# Reading the interface of a minibinder against a Lactuca RlpA-like protein

The target is the RlpA-like double-psi beta-barrel domain-containing protein from Lactuca.

Target sequence: MTQPTIIVLILFSLLITNAKSRGKNVTPEQHVSKRLLLGLANITQAPMTISSFEKGGDGGAPSACDGKYHSNSEYIVALSTKWYNHGQRCFDYIDIYYHDKSAKAMVIDECGSKDCPDNIVVASKAIWVFLQVPHSEWGETVITWSVPI

Starting minibinder: MSEEELIERLEELFERRMREHPDEVEELVEEAEEKGYTPIRIIFKPGLDPDEFALGIAYVEDGRIVGVMILPEAALPLSEVA

Predicted structure:
């Protein structure tokens, strides 16, 4: 099993400098392509769903990190079991990206039921509103997320 | 494989994919410039399969990623890199 190690090495090498192509004659089309720096980002694509973290809401039990219910106005998430990582991410933050918007959210819960997909972010209503996700996509959309720098 | 060789292979794959979607990439670059962001080509994990990579354009402001635009049909198996 490779290969988180390989991915990490690649990601670290790519965000440091603006490197231009060497001064060779290039067409205008190649100039557009060459102006983009190549970067490997330490980000993960995932489906994002919505759930209530409040007592009596569709999220059910109290949040796994602290055994409490939370307001849906908080910027909070539940992570699937693999990313929850036995609670090691509890109370840490992640950055969630949706198109040109980003939101910082605290990990407060695990999505660990039999019905929970292995690679999912469950976000509070406040995050969905802040990211301006169109109502036609409410319920499930695709985002990327990362650990904050 | 060395880091330099891997980067060259990834750049070749990205350039090939850009030729398949030239108008979409140009639109994303123009949008970033209009908003004052620096567009950066990125390769990242799609999160589902440890052996897959995805291609996108990150919008960067002040050294921070402020947005990520995923290119369509972007997941690439690691075997295409090696």
């Amino acid at each position: 099993m490779t290969q988180p190690t390989i991915i990490v090495l690649i990601l670290f090498s790519l965000l440091i400098t603006n490197a231009k192509s060497r001064g060779k004659n290039v067409t205008p089309e190649q100039h557009v392509s060459k102006r983009l720096l190549l970067g490997l980002a330490n980000i993960t694509q995932a489906p994002m769903t919505i759930s209530s973290f409040e007592k009596g809401g569709d999220g059910g039990a109290p949040s796994a990190c602290d055994g409490k219910y939370h307001s849906n106005s908080e910027y909070i998430v539940a992570l699937s079991t693999k990313w929850y990582n036995h609670g090691q991410r509890c109370f840490d933050y992640i950055d969630i990206y949706y198109h040109d918007k980003s939101a910082k959210a605290m990990v407060i819960d695990e999505c660990g039921s039999k019905d929970c997909p292995d690679n999912i972010v469950v976000a509070s209503k406040a995050i969905w509103v802040f990211l301006q996700v169109p109502h036609s996509e409410w319920g499930e959309t695709v985002i990327t997320w990362s650990v904050p720098i | 494989m060395s880091e330099e060789e891997l980067i060259e292979r990834l750049e070749e794959l990205f350039e090939r994919r850009m030729r398949e979607h030239p108008d979409e990439v140009e639109e994303l670059v123009e949008e970033a410039e209009e908003k004052g962001y620096t567009p950066i080509r990125i390769i990242f994990k799609p999160g589902l399969d440890p052996d897959e990579f995805a291609l996108g354009i990150a919008y960067v402001e002040d050294g921070r990623i402020v947005g990520v635009m995923i290119l369509p049909e972007a997941a690439l198996p690691l075997s295409e890199v090696a």

All structures and binding outcomes described here are computed predictions, not measurements.

## I42R

Problem: The starting design has no reliable placement on the target, so the contacts of binder I42, in strand 1, are unknown. What does arginine do here?

Solution: I42R is expected to reduce affinity and is dropped. The mutant cannot be placed reliably either, so contacts offer no explanation.

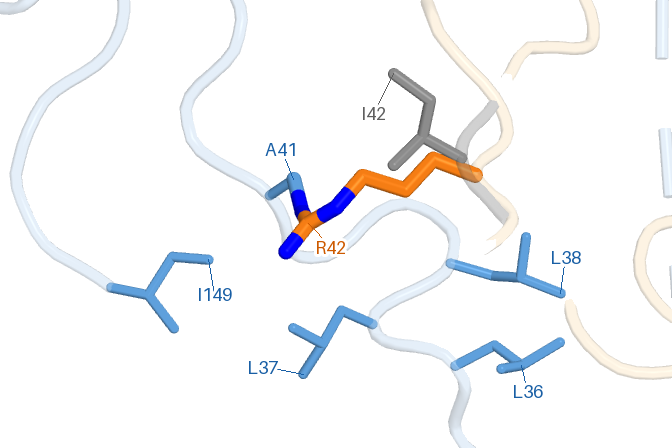
I42R near target L36, L37, L38 and A41, with the old binder laid onto the new pose (old side chain gray, new one orange, target residues blue). Each close-up shows one of several predicted models, with close polar atoms joined by dashes; the discussion ignores those that don't recur across predictions.

## I7R

Problem: Binder I7 lies in helix 1, with no established partner in the starting design. How does a long, charged side chain compare?

Solution: Affinity is expected to stay about the same, and I7 remains. R7 grazes target L38, a contact probably too light to matter.

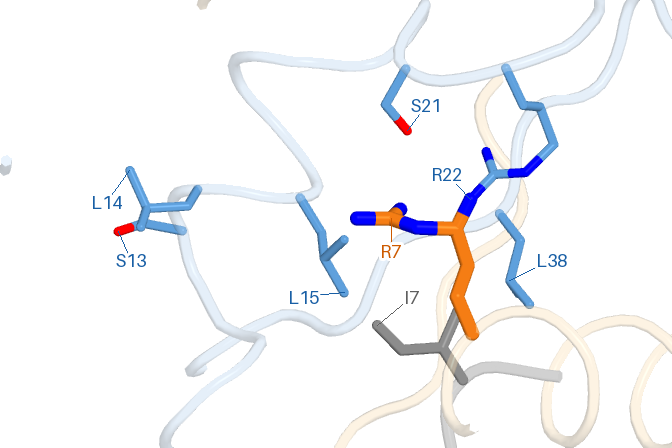
I7R with target S13, L14, L15, R22 and L38.

## I40T

Problem: The partners of binder I40, in strand 1, are also uncertain. What follows from threonine, which keeps the branched shape but is smaller and polar?

Solution: This edit is expected to reduce affinity, so it is set aside. No dependable binding mode emerges, leaving the loss of hydrophobic surface as only a possible cause.

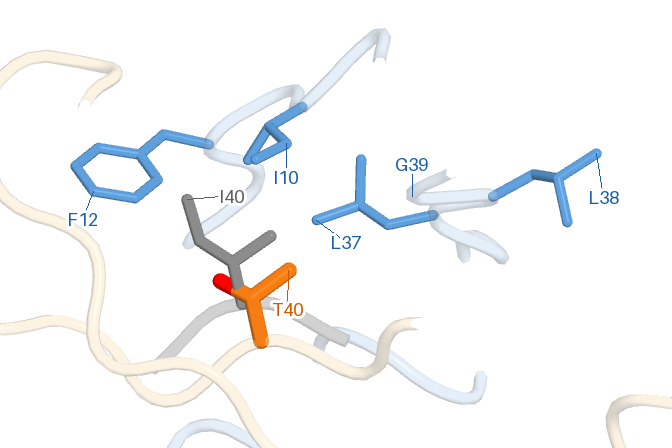
I40T with target I10, F12, L37, L38 and G39.

## I43W

Problem: Binder I43 is another strand 1 residue without assignable contacts. How does the design respond to a bulky tryptophan?

Solution: Little change in affinity is expected, and the starting design stands. W43 rests against target L37 and G39, while its backbone hydrogen-bonds to those of target L38 and L40. These contacts do not explain why the mutant gains nothing.

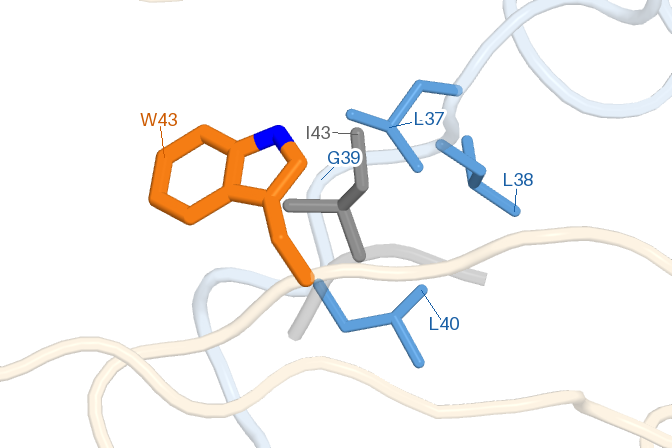
I43W beside target L37, L38, G39 and L40.

## P46N

Problem: Binder P46 ends strand 1, and its contacts too are undefined. What happens when asparagine replaces it?

Solution: P46N is expected to enhance affinity, and this mutant becomes the best design so far. The binder now has a credible placement, with N46 brushing target Q45. So light a contact suggests that the benefit comes from removing proline, whose ring restricts the backbone and may hinder pairing with a target strand.

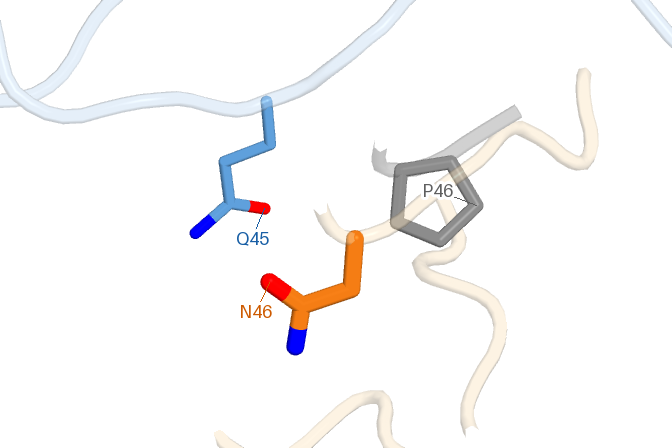
P46N beside target Q45.

## M69H

Problem: In the P46N design, binder M69 in strand 3 lies against target H99 and D100. What is the effect of histidine?

Solution: The mutant is expected to bind about as well, and M69 stays. The binder shifts, with H69 touching target H99 but not D100, so the latter contact appears dispensable at this position.

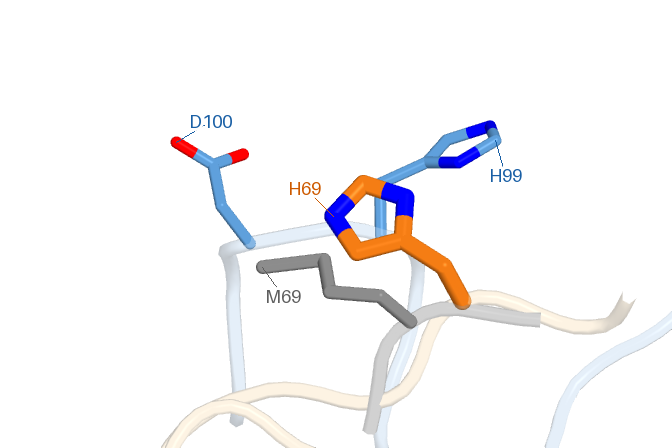
M69H with target H99 and D100.

## G67N

Problem: Binder G67, in strand 3, lightly touches target Y97, H99 and D100. What comes of adding an asparagine side chain?

Solution: The edit is expected to reduce affinity sharply and is discarded. The binder loses its reliable placement. Glycine may allow a close approach, or a backbone shape, that a side chain disturbs.

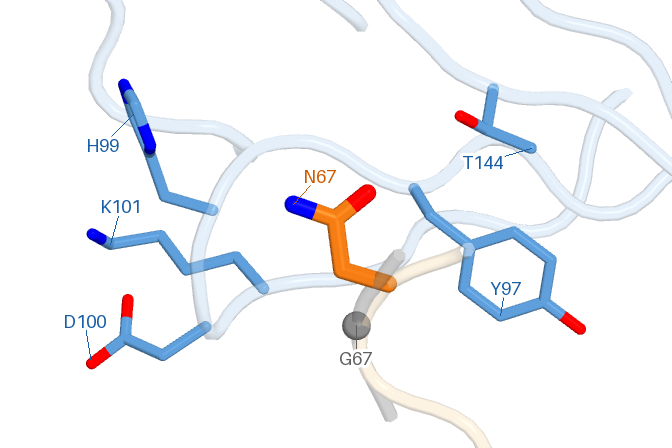
G67N with target Y97, H99, D100, K101 and T144.

## E30D

Problem: Binder E30, in helix 2, makes no lasting contact with the target. Does shortening it to aspartate matter?

Solution: Expected affinity is essentially unchanged, so E30 is retained. D30 also finds no steady partner. The binder moves and its L10 and I43 leave target L40, apparently at little net cost.

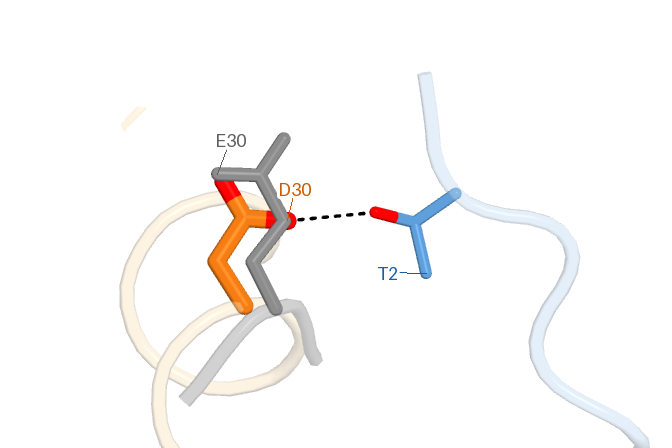
E30D with target T2, the old binder laid onto the new pose.

## G47L

Problem: Binder G47, in the loop after strand 1, uses its backbone to hydrogen-bond with target N119 and the backbone of target Q45. How does leucine fare?

Solution: G47L is expected to reduce affinity greatly, and glycine stays. The mutant has no trustworthy binding mode. Leucine probably crowds the site or resists the turn that lines up those hydrogen bonds.

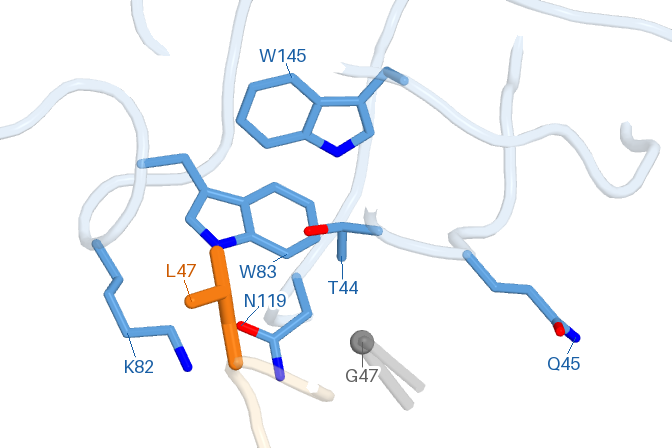
G47L laid onto the earlier design's pose, with target T44, Q45, W83 and N119.

## V66P

Problem: Binder V66, in strand 3, skims target Y97, D100, K101 and S102. What does proline do in its place?

Solution: A large reduction in affinity is expected, and the edit is left behind. The complex is no longer well defined. Proline lacks a backbone NH and fits strands poorly, so it may distort this part of strand 3.

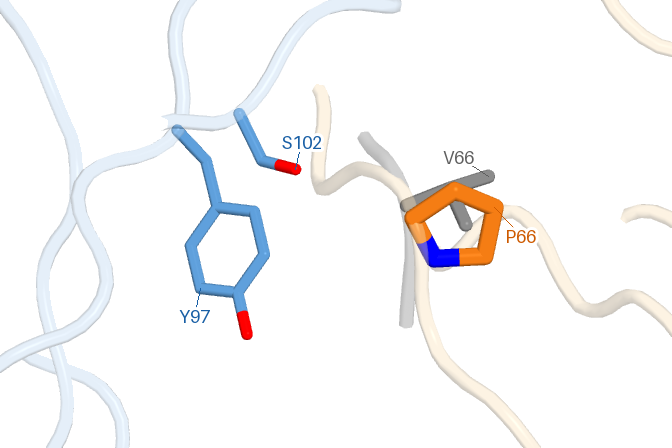
V66P laid onto the earlier design's pose, with target Y97 and S102.

## R41A

Problem: Binder R41, in strand 1, leans on target L36. What happens when it is trimmed to alanine?

Solution: R41A is expected to enhance affinity greatly, making P46N/R41A the best design so far. A41 still touches target L36 and now forms backbone hydrogen bonds with target L37 and G39. As the binder resettles, its E3 and I7 take over from L10, I43 and F53 against target L40, and binder E11 meets target L38. Removing a long, charged side chain probably lets this leucine-rich target strand come close enough to pair.

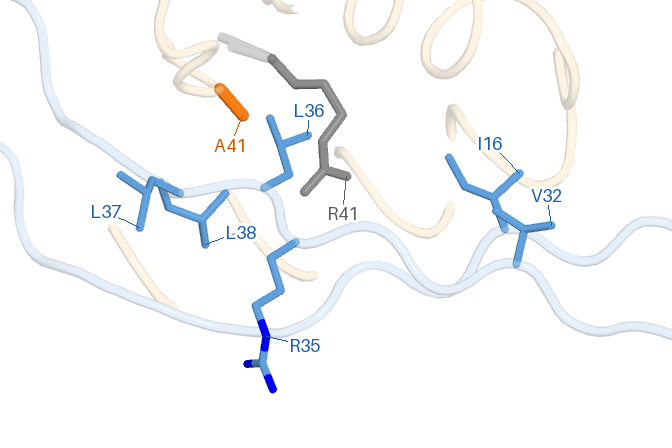
R41A with target R35, L36, L37 and L38.

## I70V

Problem: Binder I70, in strand 3, sits against target Q45 and T144. How does valine, one carbon smaller, compare?

Solution: Valine is expected to reduce affinity, so I70 is kept. V70 only just reaches the same two residues, suggesting that isoleucine's extra length fills a useful space. Elsewhere, binder V29 gains target L36 and binder M18 loses target L14.

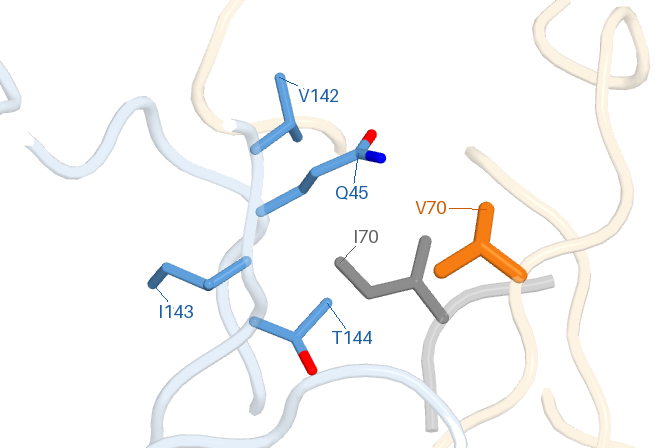
I70V with target Q45, V142, I143 and T144.

## I40A

Problem: In the best design so far, binder I40 of strand 1 nestles against target L37 and L38. What follows from alanine?

Solution: I40A is expected to reduce affinity and is not adopted. A40 makes only glancing contact with target L11, L36 and L37. In the shifted complex, binder I43 gains contacts with target L40 and A41, but helix 1 loses packing against target L14 and L40. Together with I40T, this suggests a need for hydrophobic bulk.

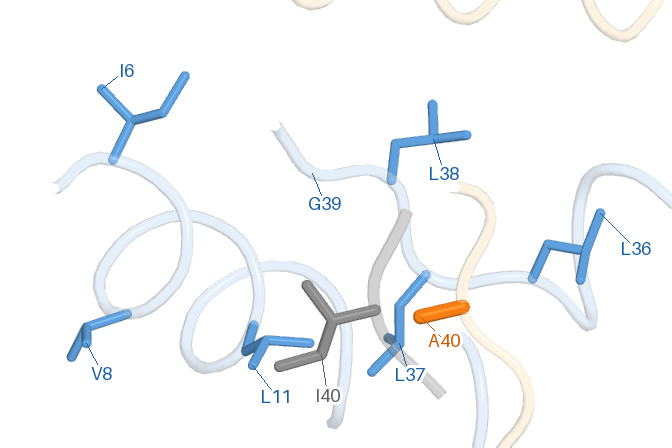
I40A with target L11, L36, L37 and L38.

## V66K

Problem: Binder V66 still lies lightly against target Y97, D100, K101 and S102. What does lysine do at this strand 3 position?

Solution: No appreciable change in affinity is expected, and valine stays. K66 keeps the same faint contacts, while binder L48 leaves target A46. Set beside V66P, this implies that backbone shape matters more here than the side chain.

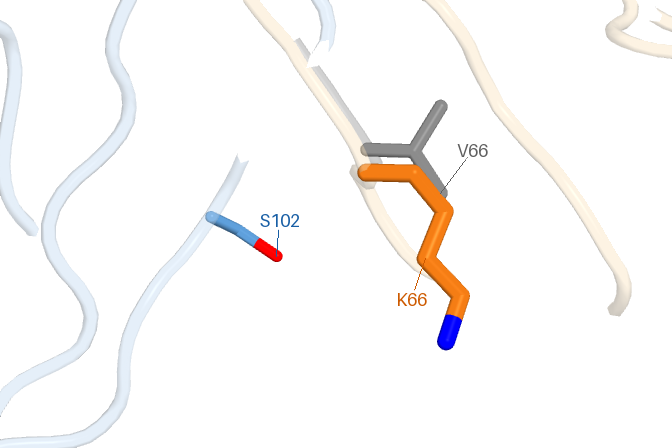
V66K beside target S102.

## F14A

Problem: Binder F14, in helix 1, presses on target L36. What is the effect of removing its aromatic ring?

Solution: The edit is expected to enhance affinity substantially, and P46N/R41A/F14A becomes the best design so far. The binder shifts so that its A14, E15 and M18 gather around target L38, while its V29 covers target L36. Binder E3, I40 and L48 give up target L40, L38 and A46, respectively. The ring probably occupied room that target L38 can now use.

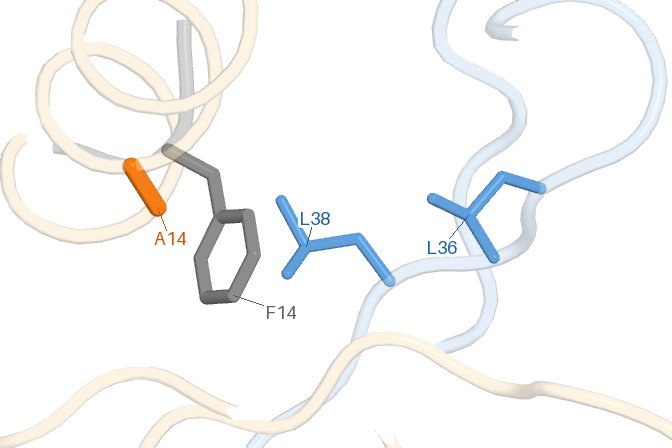
F14A with target L36 and L38.

## Y59F

Problem: Binder Y59, in strand 2, rests on target D100. Does taking away its hydroxyl group matter?

Solution: Affinity is expected to hold about level, and Y59 remains. F59 keeps the contact, suggesting that the ring is sufficient. Binder V68 loses touch with target T144 without an evident penalty.

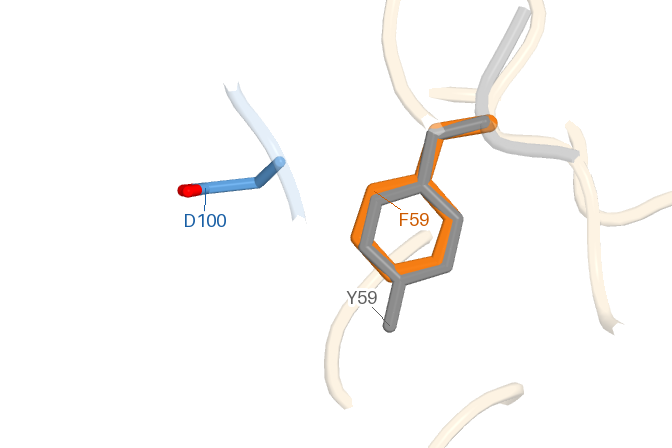
Y59F beside target D100.

## G67S

Problem: Binder G67 remains just within reach of target Y97, H99 and D100. How does a small serine fare in strand 3?

Solution: Serine is expected to reduce affinity, so glycine is retained. S67 packs against target D100 and hydrogen-bonds to its backbone. However, binder V68 loses its backbone hydrogen bond to target H99, and binder Y59 and the like-charged E31 move away from target D100. As with asparagine, a side chain seems to disturb the close fit, here outweighing a new hydrogen bond.

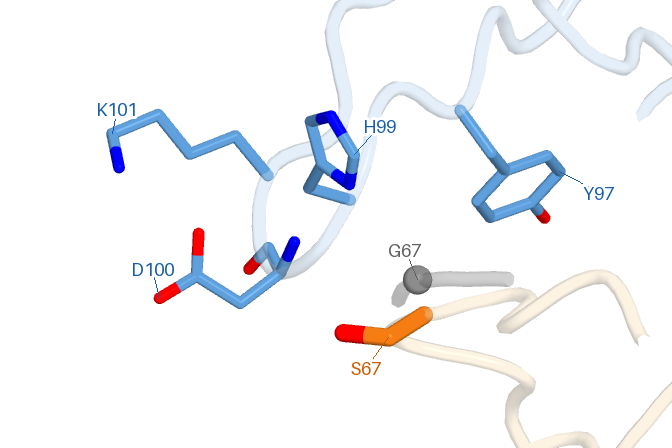
G67S with target Y97, H99, D100 and K101.

## E26W

Problem: Binder E26, in helix 2, has no consistent partner on the target. What happens with tryptophan?

Solution: E26W is expected to leave affinity much as it was and is not carried forward. W26 reaches target I16, V32, S33 and K34, and binder M18, R19 and V25 engage target F12, S13 and L14, respectively. Binder E15 and V68 lose target L38 and T144, so gains and losses may cancel.

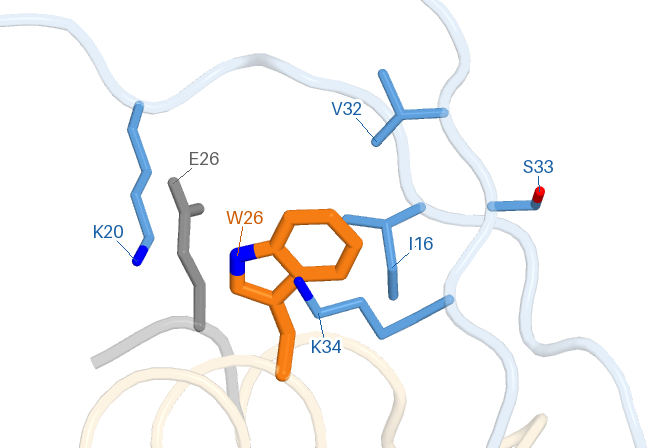
E26W with target I16, K20, V32, S33 and K34.

## I7R in the P46N/R41A/F14A design

Problem: Binder I7, in helix 1, now lies against target L40. What does arginine do in this setting?

Solution: The expected affinity is about the same, and I7 stays. R7 also rests on target L40, probably because its hydrocarbon stem can stand in for isoleucine.

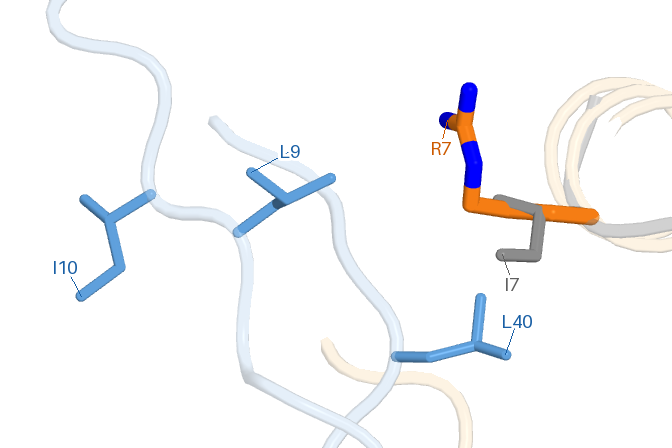
I7R with target L9, I10 and L40.

## P46N/R41A/F14A and what this target wants

The best design overall carries P46N/R41A/F14A, which together are expected to enhance affinity greatly over the start.

Final sequence: MSEEELIERLEELAERRMREHPDEVEELVEEAEEKGYTPIAIIFKNGLDPDEFALGIAYVEDGRIVGVMILPEAALPLSEVA

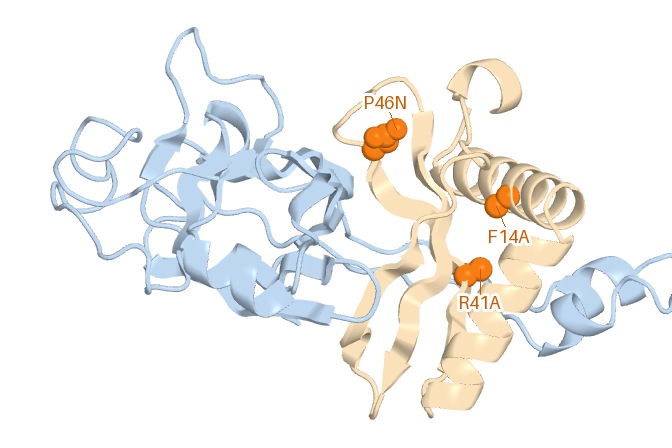
The final complex, with the target pale blue, the binder pale orange and the side chains of P46N/R41A/F14A as orange spheres.

The predictions favor backbone pairing along binder strand 1 and the following loop. Binder A41, I43, K45 and G47 hydrogen-bond to the target backbone between L37 and Q45. This stretch does best with small alanine at 41, glycine at 47, and asparagine in place of proline at 46, where it hydrogen-bonds to target Q45 in the final model.

Side-chain size needs to match the space available. The models favor full-sized hydrophobic residues at binder I40 against target L37, binder I42 against target A41, and binder I70 against target Q45 and T144. At binder position 14 they prefer alanine, which appears to let helix 1 settle around target L38. In strand 3, where binder V68 pairs with target H99, they favor glycine at 67 and a strand-compatible residue at 66.

The predictions argue against proline at binder positions 46 and 66, side chains at 47 and 67, arginine at 41 or 42, and smaller residues at 40 or 70. The edits tried at 7, 26, 30, 43, 59 and 69 make little predicted difference, even when they add contacts.